Antibody variants against a Bacillaceae helix-turn-helix protein

How do you hold a surface that is part ring, part charge and part bare backbone? The site before us, on a helix-turn-helix family protein from Bacillaceae, has a tyrosine in a loop, with serines, glycines, lysines and arginines around it. An antibody has to cover that mixture while paying for the water it strips from each polar group.

Here is the target: MISKRLSELRKKKKWPLQYIADQLNIAKSTYAGYESGYRQPSLEAVKELAQLFETSTDYLLGAADSPEKPDFHTIELTETAMLAHICFTIDGKPLTADDLNQMIAFIRVKREMDSTQPHHQ

And here is the starting antibody Fv: VH: QVQLVQSGAEVKKPGASVKVSCKAFGYTFTDYVIHWVRQAPGQGLEWVGWIDAPGGGTKYAQKFQGRVTMTRDTSISTAYMELSRLRSDDTAVYYCARVDEADEYNYADVWGQGTMVTVSS VL: DIQMTQSPSSVSASVGDRVTIACRASQDNGADANWYQQRPGKAPQLLIYATDKLQSGVPSRFSGSGSGTDFTLTINSLQPEDFATYYCQQRYDARFTFGGGTKLEIK

This is the structural model for those sequences.
Amino acid sequence: MISKRLSELRKKKKWPLQYIADQLNIAKSTYAGYESGYRQPSLEAVKELAQLFETSTDYLLGAADSPEKPDFHTIELTETAMLAHICFTIDGKPLTADDLNQMIAFIRVKREMDSTQPHHQ
Amino acid sequence: QVQLVQSGAEVKKPGASVKVSCKAFGYTFTDYVIHWVRQAPGQGLEWVGWIDAPGGGTKYAQKFQGRVTMTRDTSISTAYMELSRLRSDDTAVYYCARVDEADEYNYADVWGQGTMVTVSS
Amino acid sequence: DIQMTQSPSSVSASVGDRVTIACRASQDNGADANWYQQRPGKAPQLLIYATDKLQSGVPSRFSGSGSGTDFTLTINSLQPEDFATYYCQQRYDARFTFGGGTKLEIK
């Protein structure tokens, strides 16, 4: 699993084996061995490779199916497919879909009021 | 010159063990993986397994799991394959072949001359 | 594991002929195919690696091609020394798998 995923990621980046070996400060043969399956990377090497390839350790180890890291910096609340795997809570209690819709509606109204009412002062 | 030199022919009885050696010349042994491949008389090539010369890791074909042990001695640039509980259908020429661990294409560029192992009652 | 199916299992041809040998993998692993030549009584020798790259010292009359699951070895203008058995090989999950071989005989 990890060997095939490393090879695919490197080939998408169009990086030579030597480049990755240099970034990890290891021999070219050591990194090539990771891609071919002759060697298993340490947990530390897996972490470094995930950082280098801008992917998750879960993807490299086969625990996730997508090479893309989850983007936790921005969540679009109006995108239903994006939210299918997320449970929102307030004070430990889950929000219903209706709760979320009301929150969205509230914020949309607030934004509209803010844009049409210049701040006094 | 680059070459792999194997031990001589062996005649064994069923139930015995055989240990074939493969000594490397003319290259850095610890940059390579040694694969073992056998060929029964009149038959095709059958992969047995490999040993990673620098790390000592191994992988064996499922057919040979529990009966084959591959080792190496880096101080004398030699790989070994030991096959136990021999049967008549283990009669074959056994080849060692090297694979450059730094090369992503994983092909066997140099082969030993072969060791005939004959198992008969 | 993958299976490699070679065809034909044998072929008779004359010096000067063009011969094509096929190799099919049971699944597409994104892997290249390598080709080996084995003359009678001798160890196999690498001929083509990475599907289409000639090993050093291999005459240009040999060529390889293919992708996915289908790979071919072509010999243009057969010479007497080309009568041998040819094997394709792939690597999957650090395991080697060889085709069954194609014996090329003089007609």
């Amino acid at each position: 699993m990890i060997s095939k995923r490393l090879s695919e990621l490197r080939k998408k980046k169009k990086w030579p084996l030597q480049y990755i070996a240099d970034q990890l400060n290891i021999a070219k043969s050591t990194y090539a061995g990771y891609e071919s399956g002759y060697r298993q990377p340490s947990l530390e090497a897996v972490k470094e490779l995930a950082q280098l390839f801008e992917t998750s350790t879960d993807y490299l180890l086969g625990a996730a199916d997508s090479p893309e890291k989850p983007d936790f910096h921005t969540i679009e609340l109006t995108e239903t497919a994006m939210l299918a795997h997320i449970c929102f809570t307030i004070d430990g209690k889950p929000l219903t879909a209706d709760d979320l819709n009301q929150m969205i509606a509230f914020i949309r109204v607030k934004r509209e009021m803010d844009s049409t009412q210049p701040h006094h002062q | 010159q680059v070459q792999l030199v194997q031990s001589g022919a062996e005649v064994k009885k069923p139930g015995a063990s055989v240990k074939v050696s493969c000594k490397a010349f003319g290259y850095t042994f610890t940059d390579y993986v040694i694969h073992w491949v056998r060929q029964a008389p009149g038959q095709g090539l059958e992969w047995v397994g490999w040993i990673d010369a620098p790390g000592g890791g191994t992988k064996y074909a499922q057919k040979f799991q529990g009966r084959v042990t591959m080792t190496r001695d880096t101080s004398i640039s030699t790989a070994y394959m030991e096959l136990s509980r021999l049967r008549s259908d283990d009669t074959a020429v056994y080849y060692c072949a090297r694979v450059d661990e730094a090369d992503e294409y994983n092909y066997a560029d140099v082969w030993g001359q072969g060791t005939m192992v004959t198992v008969s009652s | 594991d993958i299976q490699m199916t070679q065809s034909p299992s044998s072929v008779s041809a004359s010096v000067g002929d063009r011969v094509t040998i096929a190799c099919r993998a049971s699944q597409d692993n994104g892997a290249d195919a390598n080709w080996y030549q084995q003359r009678p009584g001798k160890a196999p020798q690498l001929l083509i690696y990475a599907t289409d790259k000639l090993q050093s010292g291999v005459p240009s009359r040999f060529s390889g091609s293919g992708s996915g699951t289908d790979f071919t070895l072509t010999i243009n203008s057969l010479q007497p020394e080309d009568f041998a058995t040819y094997y394709c090989q792939q690597r999957y999950d650090a395991r080697f798998t060889f085709g069954g071989g194609t014996k090329l005989e003089i007609k």

All the structures and outcomes we discuss come from computation, and none from experiment. Residues are numbered sequentially along each chain, not by an antibody convention. Each trial is compared with the best design so far, which we call the parent.

1. We begin in CDR-H1 with heavy-chain H35W, which ranks far worse than the parent. The histidine lies against target Tyr38 and hydrogen bonds to it, whereas the tryptophan cannot be placed reliably. We can only infer that the larger ring has no room to do the same job. The histidine stays.

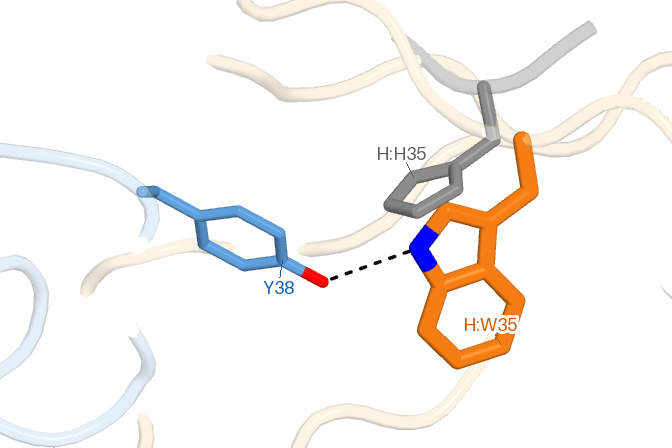
Heavy-chain H35W beside target Tyr38, with the old side chain in gray, the new one in orange and target residues in blue, as in every close-up. These views use one predicted model apiece and draw its polar contacts as dashes; only those that persist from model to model count as bonds in the text.

2. In CDR-H3, heavy-chain E101L is predicted to strengthen binding. The glutamate touches target Gly33, Tyr38 and Arg39 and forms a salt bridge with that arginine. Leucine keeps only the contact with Tyr38, so the contacts alone do not explain the gain. Perhaps burying a carboxylate beside the ring costs more than the salt bridge repays. We carry the leucine forward.

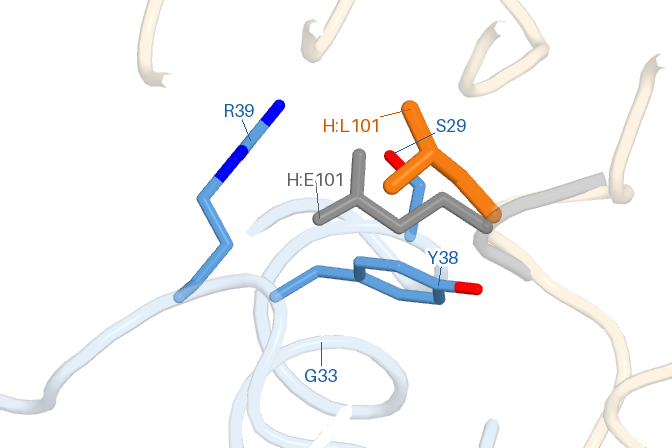
Heavy-chain E101L with target Ser29, Gly33, Tyr38 and Arg39.

3. Heavy-chain D52S, in CDR-H2, ranks worse. The aspartate forms a salt bridge with target Arg39, while the shorter, neutral serine makes no lasting contact with the target. This charge pair appears to earn its place, and we keep it.

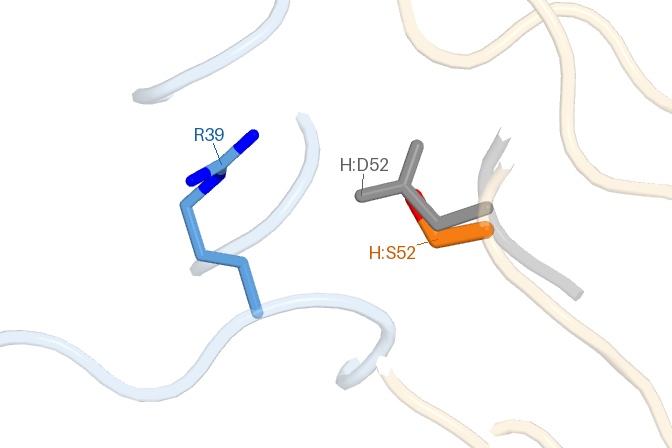
Heavy-chain D52S next to target Arg39.

4. Shortening an acid in CDR-H3, with heavy-chain E104D, is predicted to weaken binding. Either side chain pairs with target Arg10, but the aspartate also sits near the negative charge of target Glu35, and heavy-chain Ala102 loses touch with target Ser29. Glutamate's extra methylene probably lets it reach the arginine without that repulsion or a shift in the loop. The parent stands.

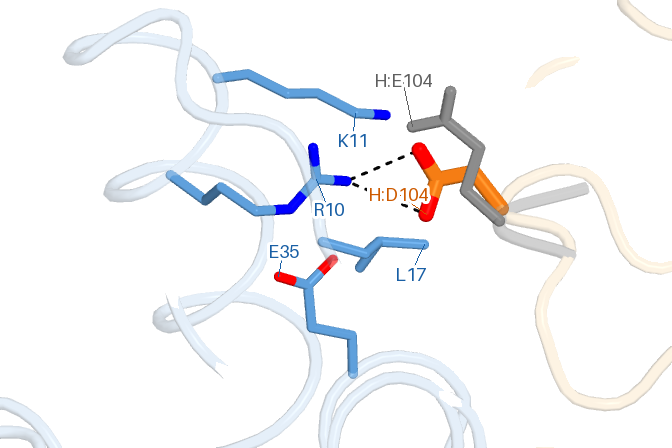
Heavy-chain E104D among target Arg10, Lys11, Leu17 and Glu35.

5. Now we return to the CDR-H3 leucine with heavy-chain L101M, and the ranking hardly moves. Leucine rests on target Tyr38, and the longer, more flexible methionine also reaches target Ser29, Gly33 and Arg39. Notice that a wider footprint need not be a better one. A nonpolar side chain against the tyrosine may be what matters here, and we stay with leucine.

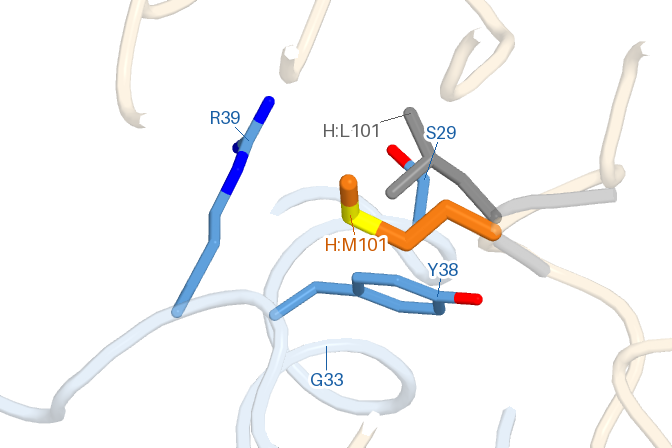
Heavy-chain L101M with target Ser29, Gly33, Tyr38 and Arg39.

6. Next door, heavy-chain A102N ranks about level with the parent. Alanine sits against target Lys28 and Ser29, and asparagine against Ser29 alone. The amide finds no hydrogen bond to the target, which may be why it adds nothing. Alanine remains.

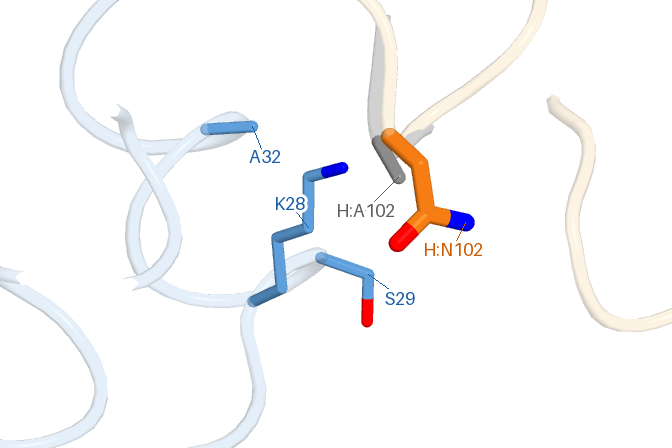
Heavy-chain A102N near target Lys28, Ser29 and Ala32.

7. Back in CDR-H1, heavy-chain V33M is predicted to weaken binding. Valine presses against target Tyr38, but the methionine's position is uncertain, so we cannot read its contacts. A plausible interpretation is that a compact, branched side chain fits this space better than a long one. We keep valine.

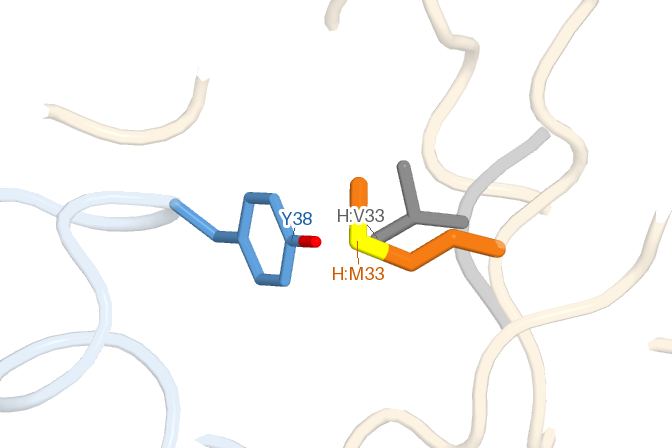
Heavy-chain V33M beside target Tyr38.

8. With heavy-chain W50F, in CDR-H2, the design ranks worse. Both aromatic side chains lie against target Tyr38, so no lost partner accounts for the drop. Tryptophan's broader ring system presumably covers the tyrosine more fully, and it remains in the parent.

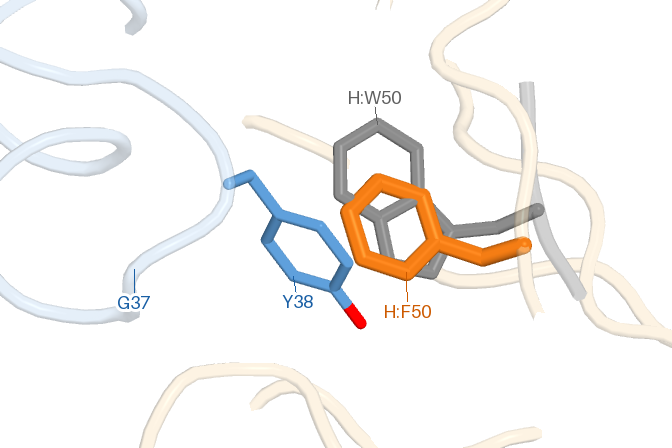
Heavy-chain W50F with target Gly37 and Tyr38.

9. We cross to CDR-L3, where light-chain A94H is predicted to weaken binding greatly. The alanine nestles against target Gly37 and Tyr38, and its backbone hydrogen bonds to the backbone of target Ser36. Histidine has no well-defined placement. Where main chains approach this closely, there is probably room for a methyl group but not a ring. The mutation is dropped.

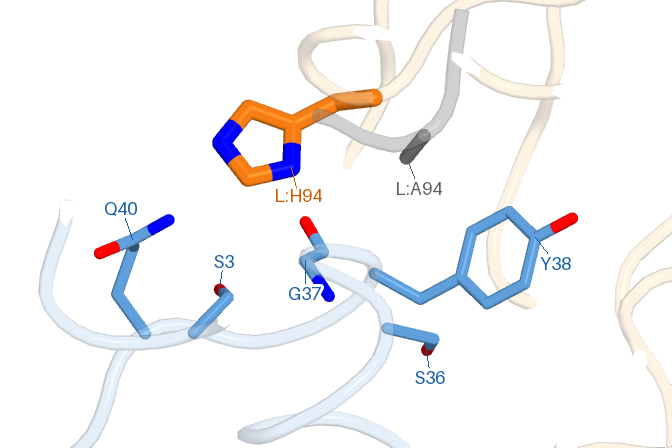
Light-chain A94H among target Ser3, Ser36, Gly37, Tyr38 and Gln40.

10. In the same loop, light-chain R91Y leaves predicted binding essentially unchanged. Both side chains touch target Ser36 and hydrogen bond to its backbone, and the new ring also meets target Tyr38. Elsewhere, heavy-chain Asn106 gains hydrogen bonds to target Ser36 and Tyr38, and light-chain Tyr92 reaches target Lys4. Against that, light-chain Ala94 loses its backbone hydrogen bond and its contacts with target Gly37 and Tyr38. The gains and losses seem to cancel, and the parent is retained.

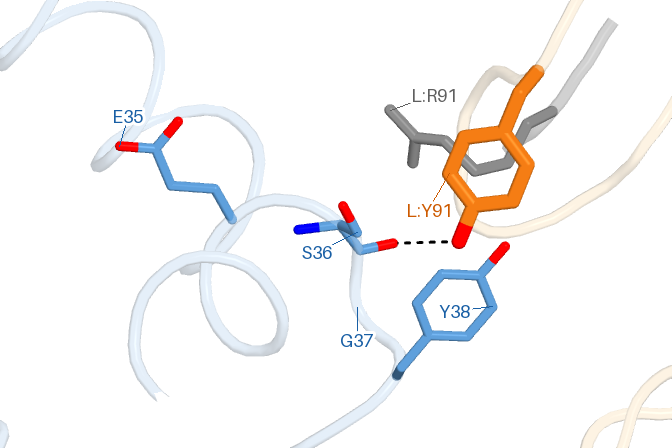
Light-chain R91Y with target Glu35, Ser36, Gly37 and Tyr38.

11. Light-chain D93H, also in CDR-L3, ranks worse. The aspartate only grazes target Ser3, Ser36 and Gly37, and the histidine merely brushes target Met1 and Ser36. Such faint contacts do not explain the result, though a negative charge may help near a site rich in basic residues. The aspartate stays.

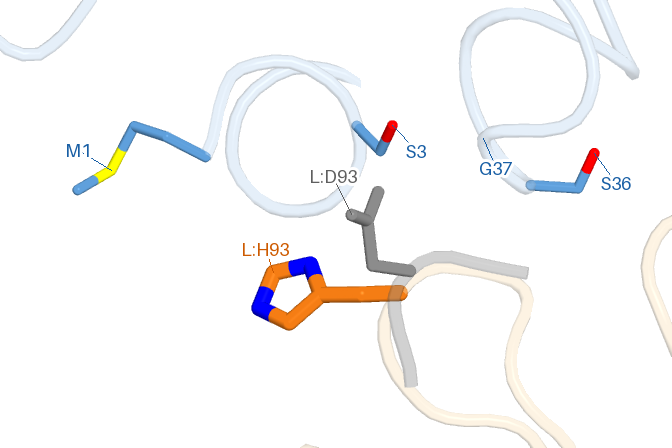
Light-chain D93H near target Met1, Ser3, Ser36 and Gly37.

12. Turning to CDR-H2, we find that heavy-chain P54E ranks better. Proline scarcely reaches target Arg39, whereas glutamate forms a salt bridge with it. That added charge pair is the likely source of the gain, although removing proline may also let the loop adjust. This variant becomes the parent, with heavy-chain E101L still in place.

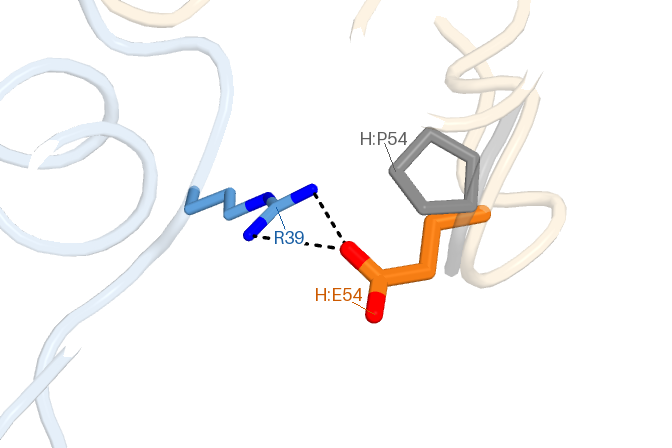
Heavy-chain P54E next to target Arg39.

13. Light-chain R91M, in CDR-L3, is predicted to strengthen binding. In this parent the arginine touches target Ser36 and Tyr38 and hydrogen bonds to the serine's backbone. Methionine keeps the packing and gives up the bond. Heavy-chain Leu101 gains contact with target Arg39, while heavy-chain Asn106 and light-chain Ala94 lose contact with target Tyr38, and the alanine also loses its backbone hydrogen bond. Removing a positive charge from a basic site may help, but neutral tyrosine brought no gain here, so methionine's slim, nonpolar shape probably matters too. We carry it forward.

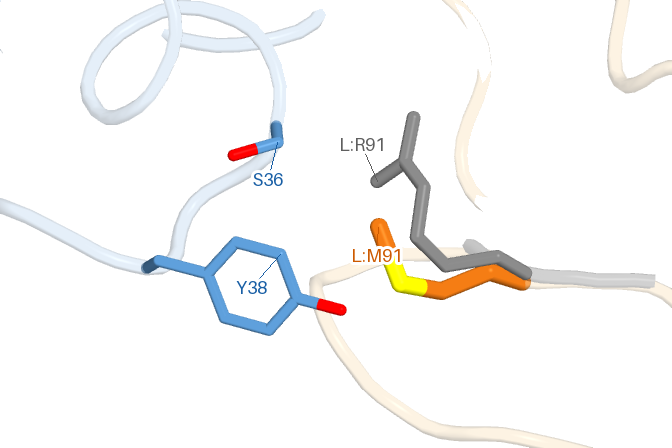
Light-chain R91M with target Ser36 and Tyr38.

14. Heavy-chain V33Y, in CDR-H1, ranks far worse. The new ring contacts target Tyr38, as valine does, but heavy-chain Val99 and Leu101 both come away from that residue, and the leucine also leaves target Arg39. Heavy-chain Glu104 ends up near target Glu35. New backbone hydrogen bonds, from light-chain Asp28 to target Lys4 and from light-chain Ala94 to target Ser36, do not make up the difference. Together with the methionine result at this position, this suggests that extra bulk disrupts the packing around the target's tyrosine. Valine stays.

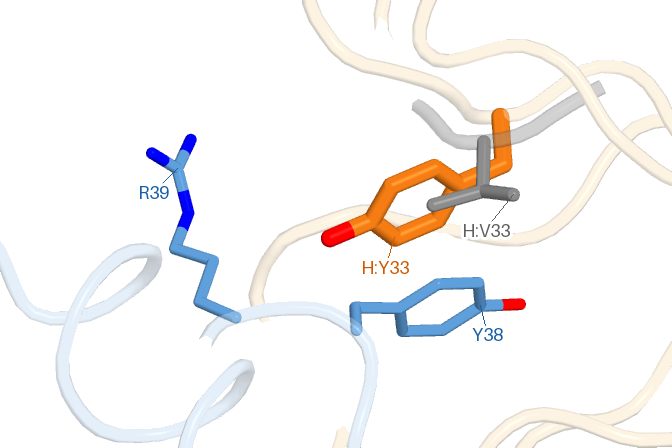
Heavy-chain V33Y beside target Tyr38 and Arg39.

15. In CDR-H3, heavy-chain L101K is predicted to weaken binding sharply. Leucine now lies against target Ser29, Tyr38 and Arg39. Lysine still touches the serine and tyrosine, but brings its positive charge close to the arginine. Repulsion is a likely cause, and since glutamate also ranked below leucine, burying either charge here may be costly. We keep leucine.

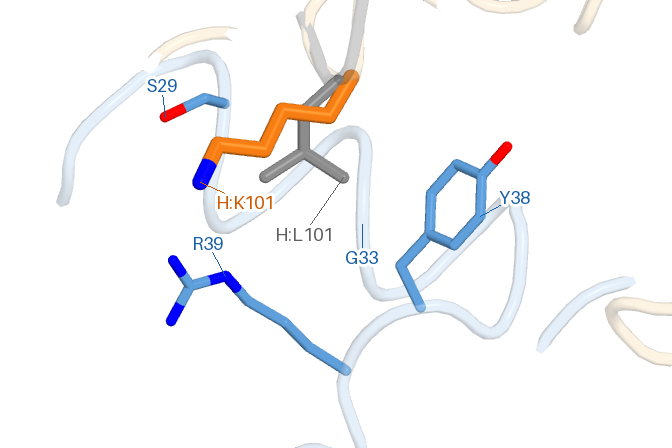
Heavy-chain L101K with target Ser29, Gly33, Tyr38 and Arg39.

The best design of the series therefore combines heavy-chain P54E/E101L with light-chain R91M. It ranks far better than the start, and its modelled interface carries moderate confidence.

Here is its sequence: VH: QVQLVQSGAEVKKPGASVKVSCKAFGYTFTDYVIHWVRQAPGQGLEWVGWIDAEGGGTKYAQKFQGRVTMTRDTSISTAYMELSRLRSDDTAVYYCARVDLADEYNYADVWGQGTMVTVSS VL: DIQMTQSPSSVSASVGDRVTIACRASQDNGADANWYQQRPGKAPQLLIYATDKLQSGVPSRFSGSGSGTDFTLTINSLQPEDFATYYCQQMYDARFTFGGGTKLEIK

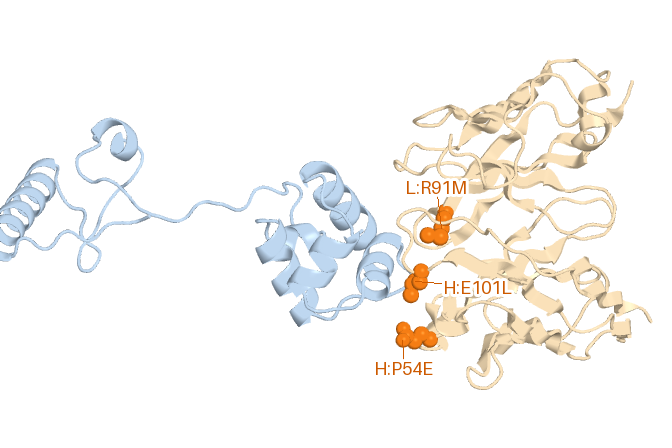
The whole final complex, with the target in pale blue, the antibody in pale orange and the side chains that differ from the start as orange spheres.

So what does this target want? The predictions favor a snug, largely nonpolar enclosure for target Tyr38. On the heavy chain, that means compact Val33, hydrogen-bonding His35, the broad ring of Trp50, and leucine or methionine at position 101. Heavy-chain Val99 also lines this space, though no trial varies it. Light-chain Met91 adds nonpolar packing, and small light-chain Ala94 fits against target Gly37.

Around that core, the predictions favor acids placed to meet the target's arginines: heavy-chain Asp52 and Glu54 for Arg39, and heavy-chain Glu104, with its full reach, for Arg10. They also prefer aspartate to histidine at light-chain position 93, for less clear reasons. What they disfavor is added bulk at heavy-chain positions 33 and 35 or light-chain position 94, a smaller ring at heavy-chain position 50, and a charge at heavy-chain position 101, above all a positive one.